A tyrosine on a loop of the target, flanked by an arginine and a glycine, is the landmark of this largely hydrophobic site. The target is a nitrite reductase/ring-hydroxylating ferredoxin subunit from Actinomycetes, and the binder is a three-helix minibinder of 82 residues. Every structure and every change in binding described here is computed, not measured.

The target sequence is: MATHVVGTVDELPPGSVRVVPVGRYGIVVYNVDGQFHALNNYCPHMGAPICLGRITGVATGDAPGQKGWTRDGEVVECPWHGWKFLITDGKSLTKPVQRIRTYAVEVRDGQVILEVAGNSEKGGAA

The starting binder is: GPEDERRRDELTEELLWLYMMLEVIPRGSELYRAARAEIREVERELAEVASPEEVRRVLRSSERMAKRMKALADARQRGARQ

Computed backbone of the complex, before any changes:
């Protein structure tokens, strides 16, 4: 089985988060400005649950008074150690070689559909 | 035995993750019902390698721990909008 209904588009407004209980850790689905993205619920640093992380952005600038802000609503922050990941592709902004696995999400007939390859529904992490 | 203990540990970890998912899944949703069903399945598996008393303890402690982890995450994120 490869698809899971997450909810309706109306149930998942921008900024919303939902966890689908598939696979060992679950898969977290986000609405980022009307587009849906999905991440494995496991932070590669120490195994924190991504679903408990806040949605945030990225501070820019190196010095006081030079600070800016970018990518608001596009970043999830690991709840334990503050590692930041782009929701759109799972890449770590903290340790660039690290990445959270992503999954395809589609909208069909007003339903948000998570697509999971093959045998990932239970205990799929190796 | 050591093999049963490893299995109990694995199932206990699985329960904790499922209870953590429940903290952010809307009650009354189909996703909530699916997560509850997975918890019951893991409970049945745990009963094969643990006493009824141990099963009850693991379920209660896993739920409590998930609530503590959610509370900790919420406290860290005070002021954040979701």
């Amino acid at each position: 089985m490869a698809t899971h209904v997450v909810g309706t588009v109306d149930e998942l407004p921008p900024g919303s988060v939902r966890v689908v209980p598939v696979g060992r850790y679950g898969i977290v689905v986000y609405n980022v400005d009307g587009q849906f993205h999905a991440l494995n619920n496991y932070c590669p640093h120490m195994g924190a649950p991504i679903c408990l992380g806040r949605i945030t952005g990225v501070a820019t600038g190196d010095a006081p008074g030079q600070k800016g802000w970018t990518r608001d609503g596009e970043v999830v922050e690991c709840p334990w150690h503050g590692w930041k990941f782009l929701i759109t592709d799972g890449k770590s902004l903290t340790k660039p070689v690290q990445r959270i696995r992503t999954y395809a999400v589609e909208v069909r007939d007003g339903q948000v559909i998570l697509e999971v390859a093959g045998n990932s529904e239970k205990g799929g992490a190796a | 035995g050591p093999e049963d203990e490893r299995r109990r540990d694995e199932l206990t970890e699985e329960l904790l993750w499922l209870y953590m998912m429940l903290e952010v899944i809307p009650r009354g949703s189909e996703l909530y019902r699916a997560a509850r069903a997975e918890i019951r399945e893991v409970e049945r598996e745990l009963a094969e390698v643990a006493s009824p008393e141990e099963v009850r303890r693991v379920l209660r402690s896993s739920e409590r721990m998930a609530k503590r982890m959610k509370a900790l995450a919420d406290a860290r994120q005070r002021g954040a909008r979701q």

Each design makes one or more substitutions in the parent sequence, meaning the best binder so far.

What does I25V do to the binder's predicted affinity for the target? It lowers it sharply. The binder's I25, in the loop after helix 1, rests against target V19, and with valine there the complex cannot be modelled reliably. Valine is just one carbon smaller, which suggests that this contact needs the full reach of isoleucine.

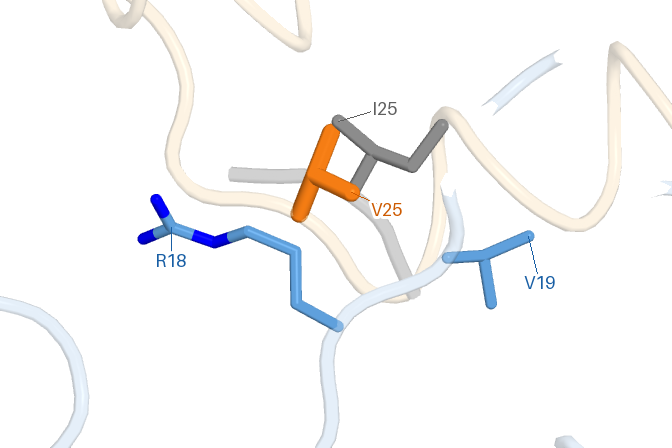
I25V is shown near target R18 and V19, with the old side chain gray, the new one orange and the target's residues blue. Only one of the repeated predictions is pictured each time, with dashes for its possible hydrogen bonds; the text goes by what most predictions agree on, which may be fewer bonds.

Can L31D with R76L be regarded as beneficial for engaging the target? No, the pair is predicted to be detrimental. In binder helix 2, L31 sits against target V6, R18 and V20. In helix 3, R76 forms a salt bridge with target E77 and a hydrogen bond to the backbone of target P79. The variant has no dependable placement. Putting a charge in a greasy patch and removing a polar anchor could both hurt, and this design cannot separate them.

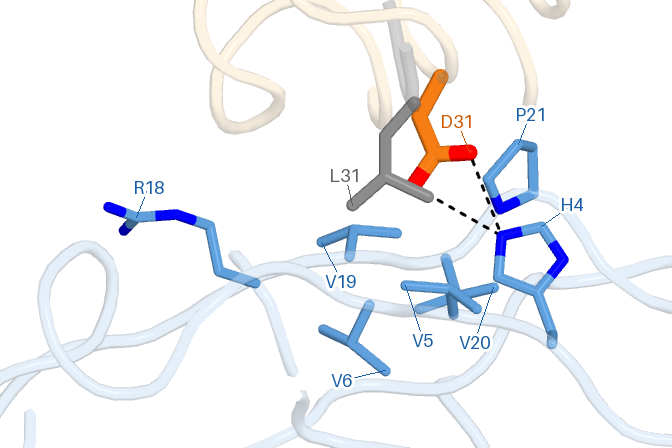
L31D is shown with target residues including V6, R18, V20 and P21.

Does R76W reduce how well the binder holds onto the target? Yes, the modelled hold is reduced, and no convincing bound arrangement emerges. Tryptophan is large but uncharged, so it cannot reproduce arginine's salt bridge with target E77, which plausibly accounts for the loss.

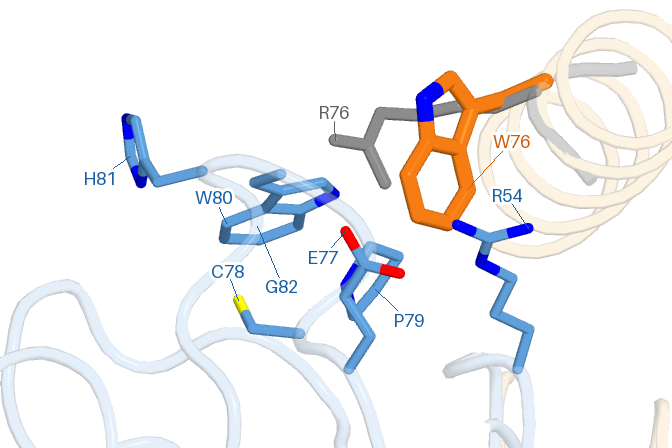
R76W is shown with target R54 and the stretch from E77 to G82.

If only variants that improve binding are worth keeping, does E13Y qualify? It doesn't; predicted binding goes down. E13, on binder helix 1, pairs with the positive charge of target R24. With tyrosine the binder's position becomes uncertain, probably because a neutral ring is a poor substitute for that salt bridge.

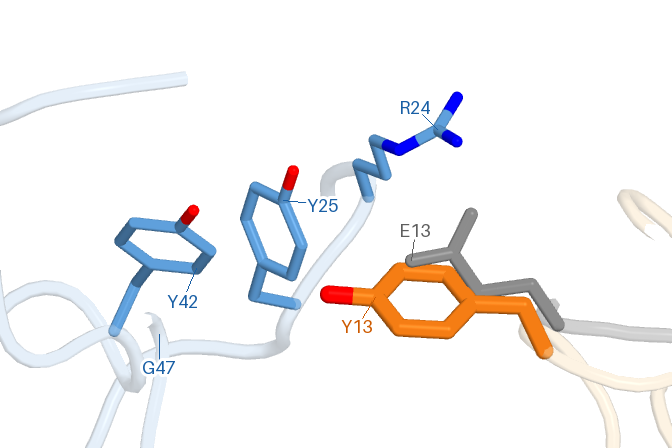
E13Y is shown with target R24, Y25, Y42 and G47.

How would you characterise the effect of E45A? Neutral: computed binding is essentially unaltered. Neither glutamate nor alanine at this helix 2 position keeps a consistent contact with the target here. A hydrogen bond from binder Q77 to the backbone of target R54 disappears at little apparent cost, and the parent sequence stays as it is.

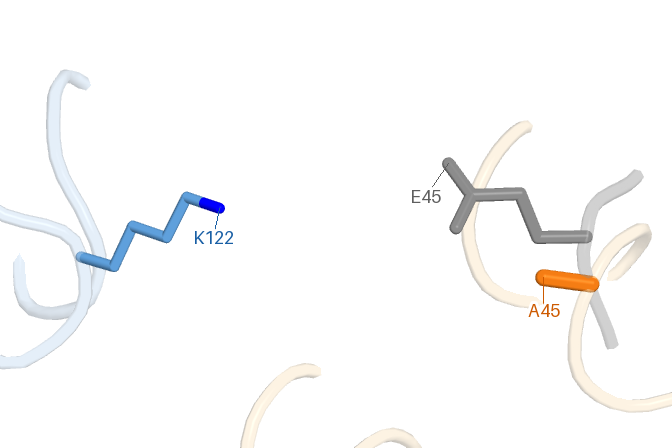
E45A is shown with target K122.

Is E13K affinity-enhancing, affinity-reducing or affinity-neutral? It is predicted to be affinity-reducing. The salt bridge partner of target R24 becomes a like charge, and the binder finds no clear seat. Together with E13Y, this suggests that the negative charge is what matters at binder position 13.

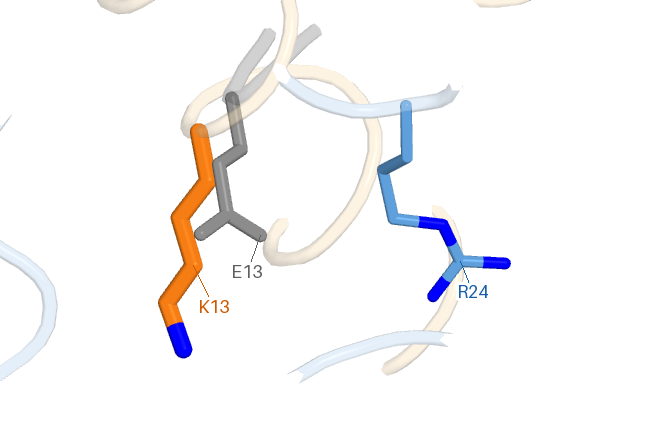
E13K is shown with target R24.

What does L72F do to affinity? It lowers the predicted affinity a great deal. L72, in binder helix 3, has no lasting contact with the target, and the phenylalanine variant cannot be placed with confidence. The contacts do not explain this result, though a bulkier ring might disturb the binder's own packing.

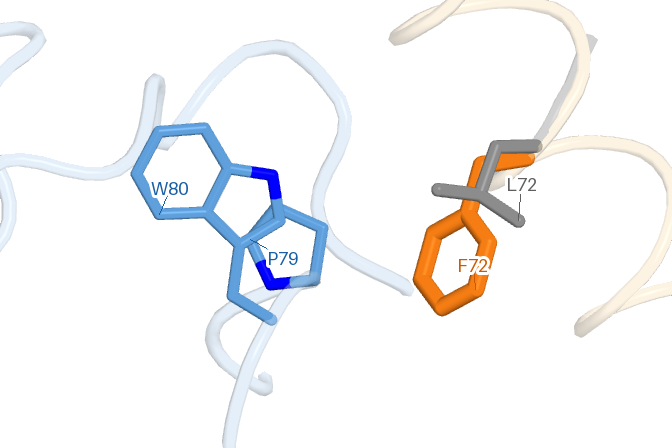
L72F is shown with target P79 and W80.

Can R81I with Q82F be counted as beneficial? No, the pair is predicted to be inconsequential. These are the binder's last two residues, and neither engages the target steadily before or after, so the added hydrophobic surface seems to have nothing to cover. Binder Q77 loses its hydrogen bond to the backbone of target L52, and the pair is not kept.

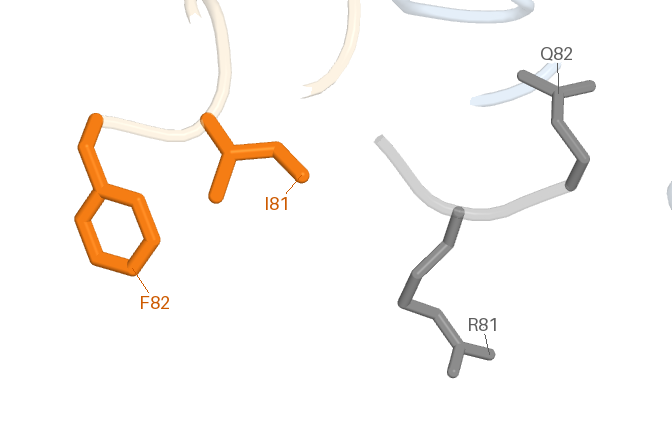
R81I and Q82F are shown with the old binder laid onto the new pose and no target residue close enough to draw.

Does L31T loosen the binder's hold? Yes, the modelled hold is greatly reduced. Leucine lies across target V6, R18 and V20, whereas threonine yields no trustworthy complex. Like the aspartate tried earlier, threonine is shorter and more polar, so this strand surface appears to need a sizeable hydrophobic partner.

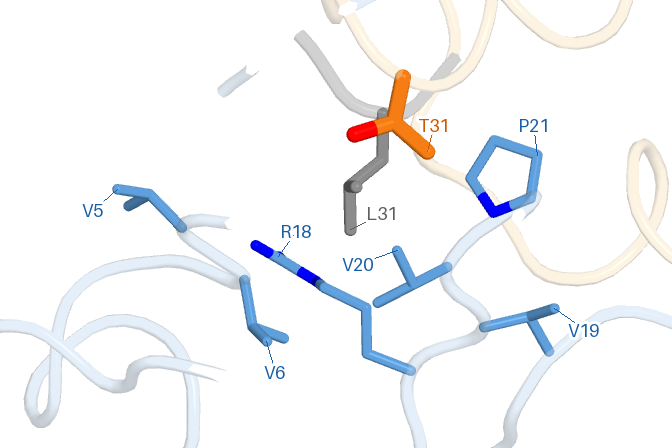
L31T is shown with target V5, V6 and R18 to P21.

Does V24I with A73Y qualify as an improvement? It doesn't; predicted binding falls steeply. V24 in binder helix 1 contacts target V19 and C51, while A73 in helix 3 only grazes target L52 and P79. The variant's binding geometry is unresolved. Both substitutions add bulk, so crowding is a reasonable guess, but either could be responsible.

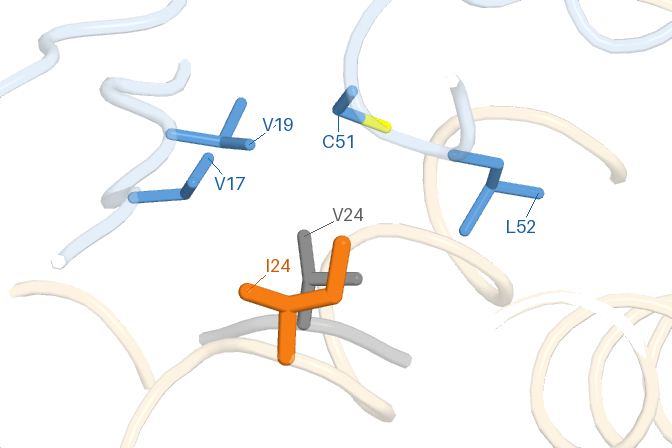
V24I is shown with target V17, V19, C51 and L52.

How would you describe the effect of M20F? Favourable: predicted binding improves. Methionine at this helix 1 position contacts target P49, and phenylalanine extends that contact to target C51 and L52. A broad, rigid ring probably covers this hydrophobic patch more fully.

The surroundings shift too. Binder I25 and L31 reach target P21, and binder E45 pairs with target K122, while binder W17, P26 and M69 lose touch with target N41, R18 and W80, respectively. M20F joins the parent sequence.

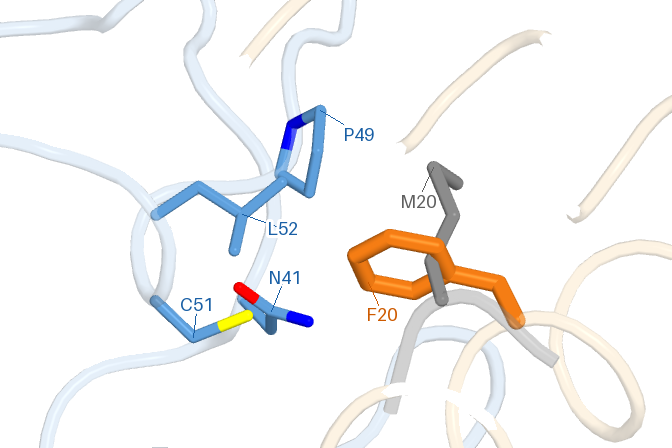
M20F is shown with target N41, P49, C51 and L52.

Where does M21Q belong: affinity-enhancing, affinity-reducing or affinity-neutral? On this parent sequence it is computed to be affinity-reducing. M21, in binder helix 1, nestles among target V19, P21, Y25 and G26. Glutamine keeps V19 and G26 and hydrogen-bonds to the Y25 backbone, but gives up packing against P21 and Y25. Other contacts come and go, with binder E45 losing its salt bridge. The new hydrogen bond apparently does not repay the lost packing.

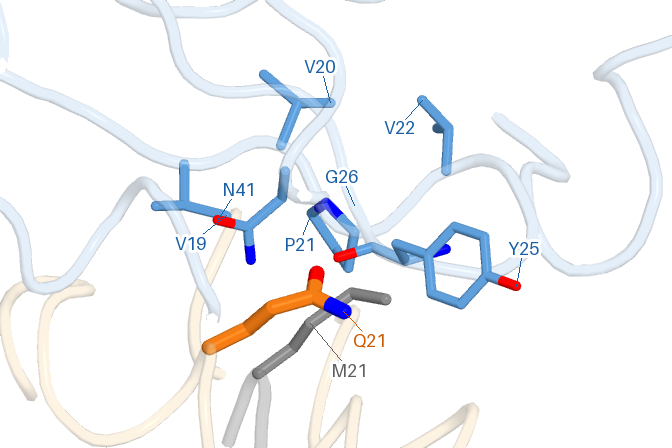
M21Q is shown with target residues including V19, P21, Y25 and G26.

What does W17F do to the predicted affinity? It raises it. In the parent sequence, this helix 1 tryptophan lies against target Y25, the landmark tyrosine, and P49. Phenylalanine keeps both and adds target N41, Y42 and A48, so the smaller ring may settle better between the loops. Binder E13, M69 and Q77 also gain packing against target Y25, W80 and R54, respectively, although some contacts lapse, including that of binder F20 with target C51. W17F is carried forward with M20F.

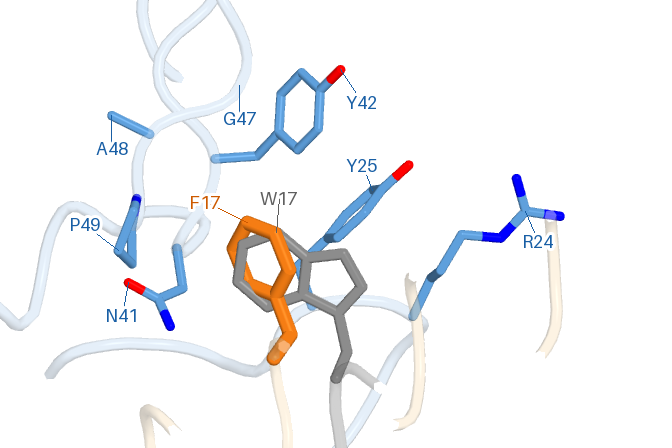
W17F is shown with target residues including Y25, N41, Y42, A48 and P49.

Can L18V with F20L be regarded as beneficial? No, the pair is predicted to be strongly detrimental. In binder helix 1, valine loses the faint contact that L18 makes with target P21, while leucine at position 20 still meets target P49 and L52. Such modest contact changes do not explain so large a drop. Leucine may fill the patch less well than a ring, and valine is less suited to a helix, but neither is tested alone.

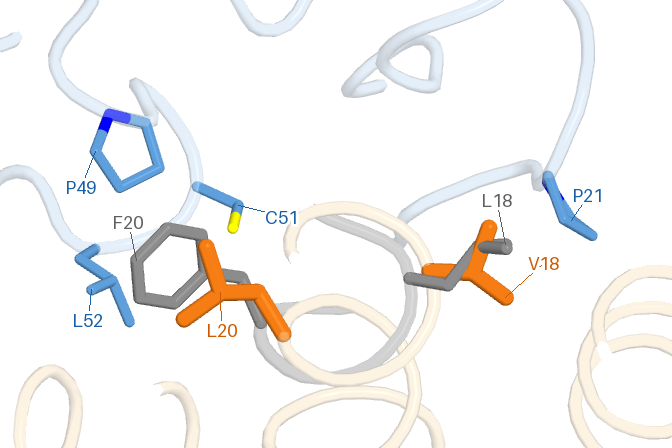
F20L and L18V are shown with target P21, P49, C51 and L52.

Does E14H with A34E reduce the binder's hold? No, the modelled hold becomes firmer. E14 in binder helix 1 merely brushes target R24, whereas histidine lies against it and hydrogen-bonds to the backbone of target G23. Position 34 in helix 2 only skims target P21 with either side chain. The contacts point toward histidine, though this design alone cannot assign the credit. Both substitutions enter the parent sequence.

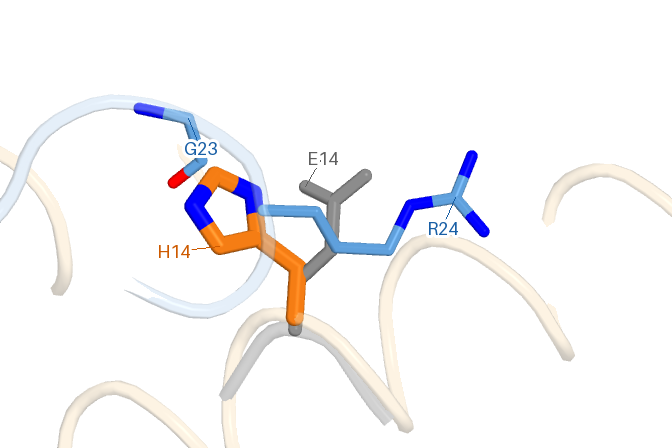
E14H is shown with target G23 and R24.

If the test is improved binding, does M21Q with E34A pass? It doesn't; predicted binding is flat. Glutamine trades methionine's packing against target Y25 and G26 for a hydrogen bond to the Y25 backbone, and keeps target V19 and P21. Binder position 34 stays at the fringe, and binder P26 regains target R18. The exchanges appear to balance, and neither substitution is kept.

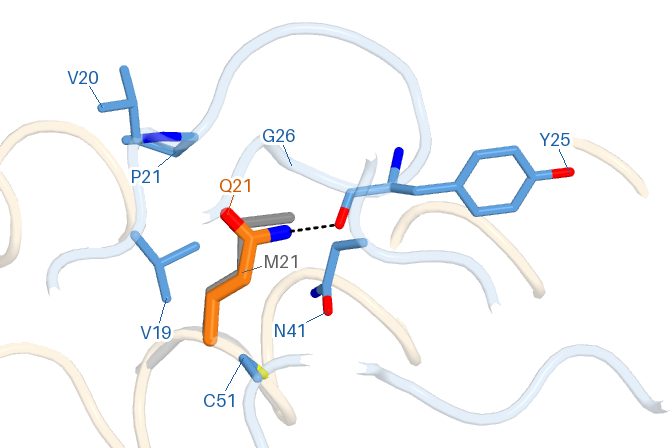
M21Q is shown with target residues including V19, P21, Y25 and C51.

How would you characterise E34A with E38K? Neutral: computed binding is about the same. In binder helix 2, position 34 remains only just in touch with target P21, and position 38 has no stable partner with either charge. Binder P26 again picks up target R18. The parent sequence stands, and the ease of removing E34 suggests that H14 supplies the earlier gain.

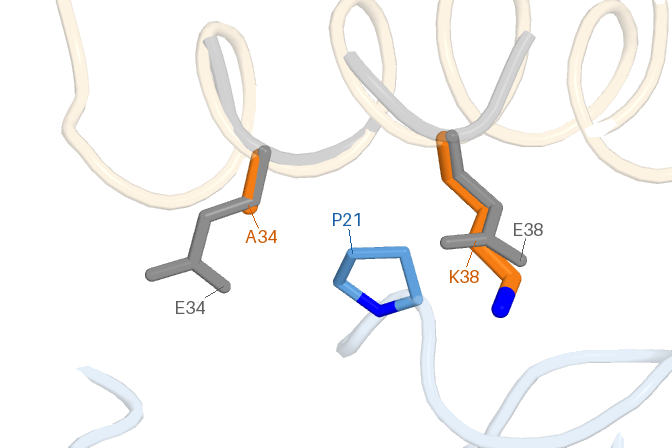
E34A and E38K are shown with target P21.

On the present parent sequence, is M21Q alone affinity-enhancing, affinity-reducing or affinity-neutral? It is predicted to be affinity-neutral and is not adopted. Glutamine again swaps packing against target Y25 and G26 for the backbone hydrogen bond, while binder F17 loses target N41. Glutamine retains target P21 here, unlike in the earlier design where it hurts, which may explain the difference. A substitution's effect can depend on the sequence around it.

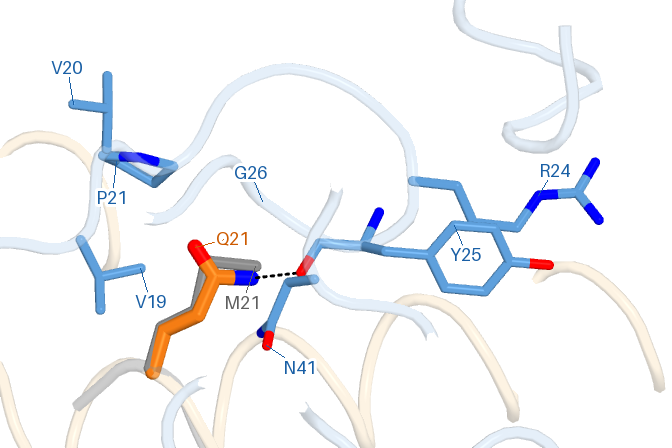
M21Q is shown with target residues including V19, P21, Y25 and N41.

The best design overall carries E14H, W17F, M20F and A34E. It is predicted to bind far better than the start, and its interface is modelled with confidence.

Its sequence is: GPEDERRRDELTEHLLFLYFMLEVIPRGSELYREARAEIREVERELAEVASPEEVRRVLRSSERMAKRMKALADARQRGARQ

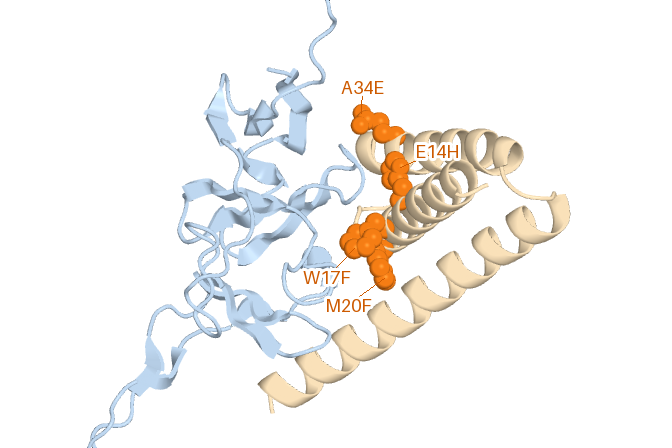
The whole final complex is shown with the target pale blue, the binder pale orange and the side chains that differ from the start as orange spheres.

What, then, does this target want from a binder? The predictions favour a hydrophobic face on helix 1, with phenylalanine at position 17 against target Y25, N41 and P49, and another at position 20 against target P49 and L52. Beside them, binder M21, V24 and I25 gather around target V19, and binder L31 covers target V6, R18, V20 and P21. Glutamine can stand in at position 21 in the later background, but brings no gain.

At the edges, the predictions favour matched polar groups. Binder E10 and E13 form salt bridges with target R24, and binder H14 reaches the backbone of target G23. On helix 3, R76 hydrogen-bonds to the backbone of target P79, while its neighbours lie against target L52, R54 and W80.

They argue against shortening binder I25, putting small polar residues at 31, removing the negative charge at 13, replacing R76 with a hydrophobic residue, or placing phenylalanine at 72. The pairs V24I with A73Y and L18V with F20L are also best avoided. The substitutions tried at binder positions 38, 45, 81 and 82 leave predicted binding about where it is.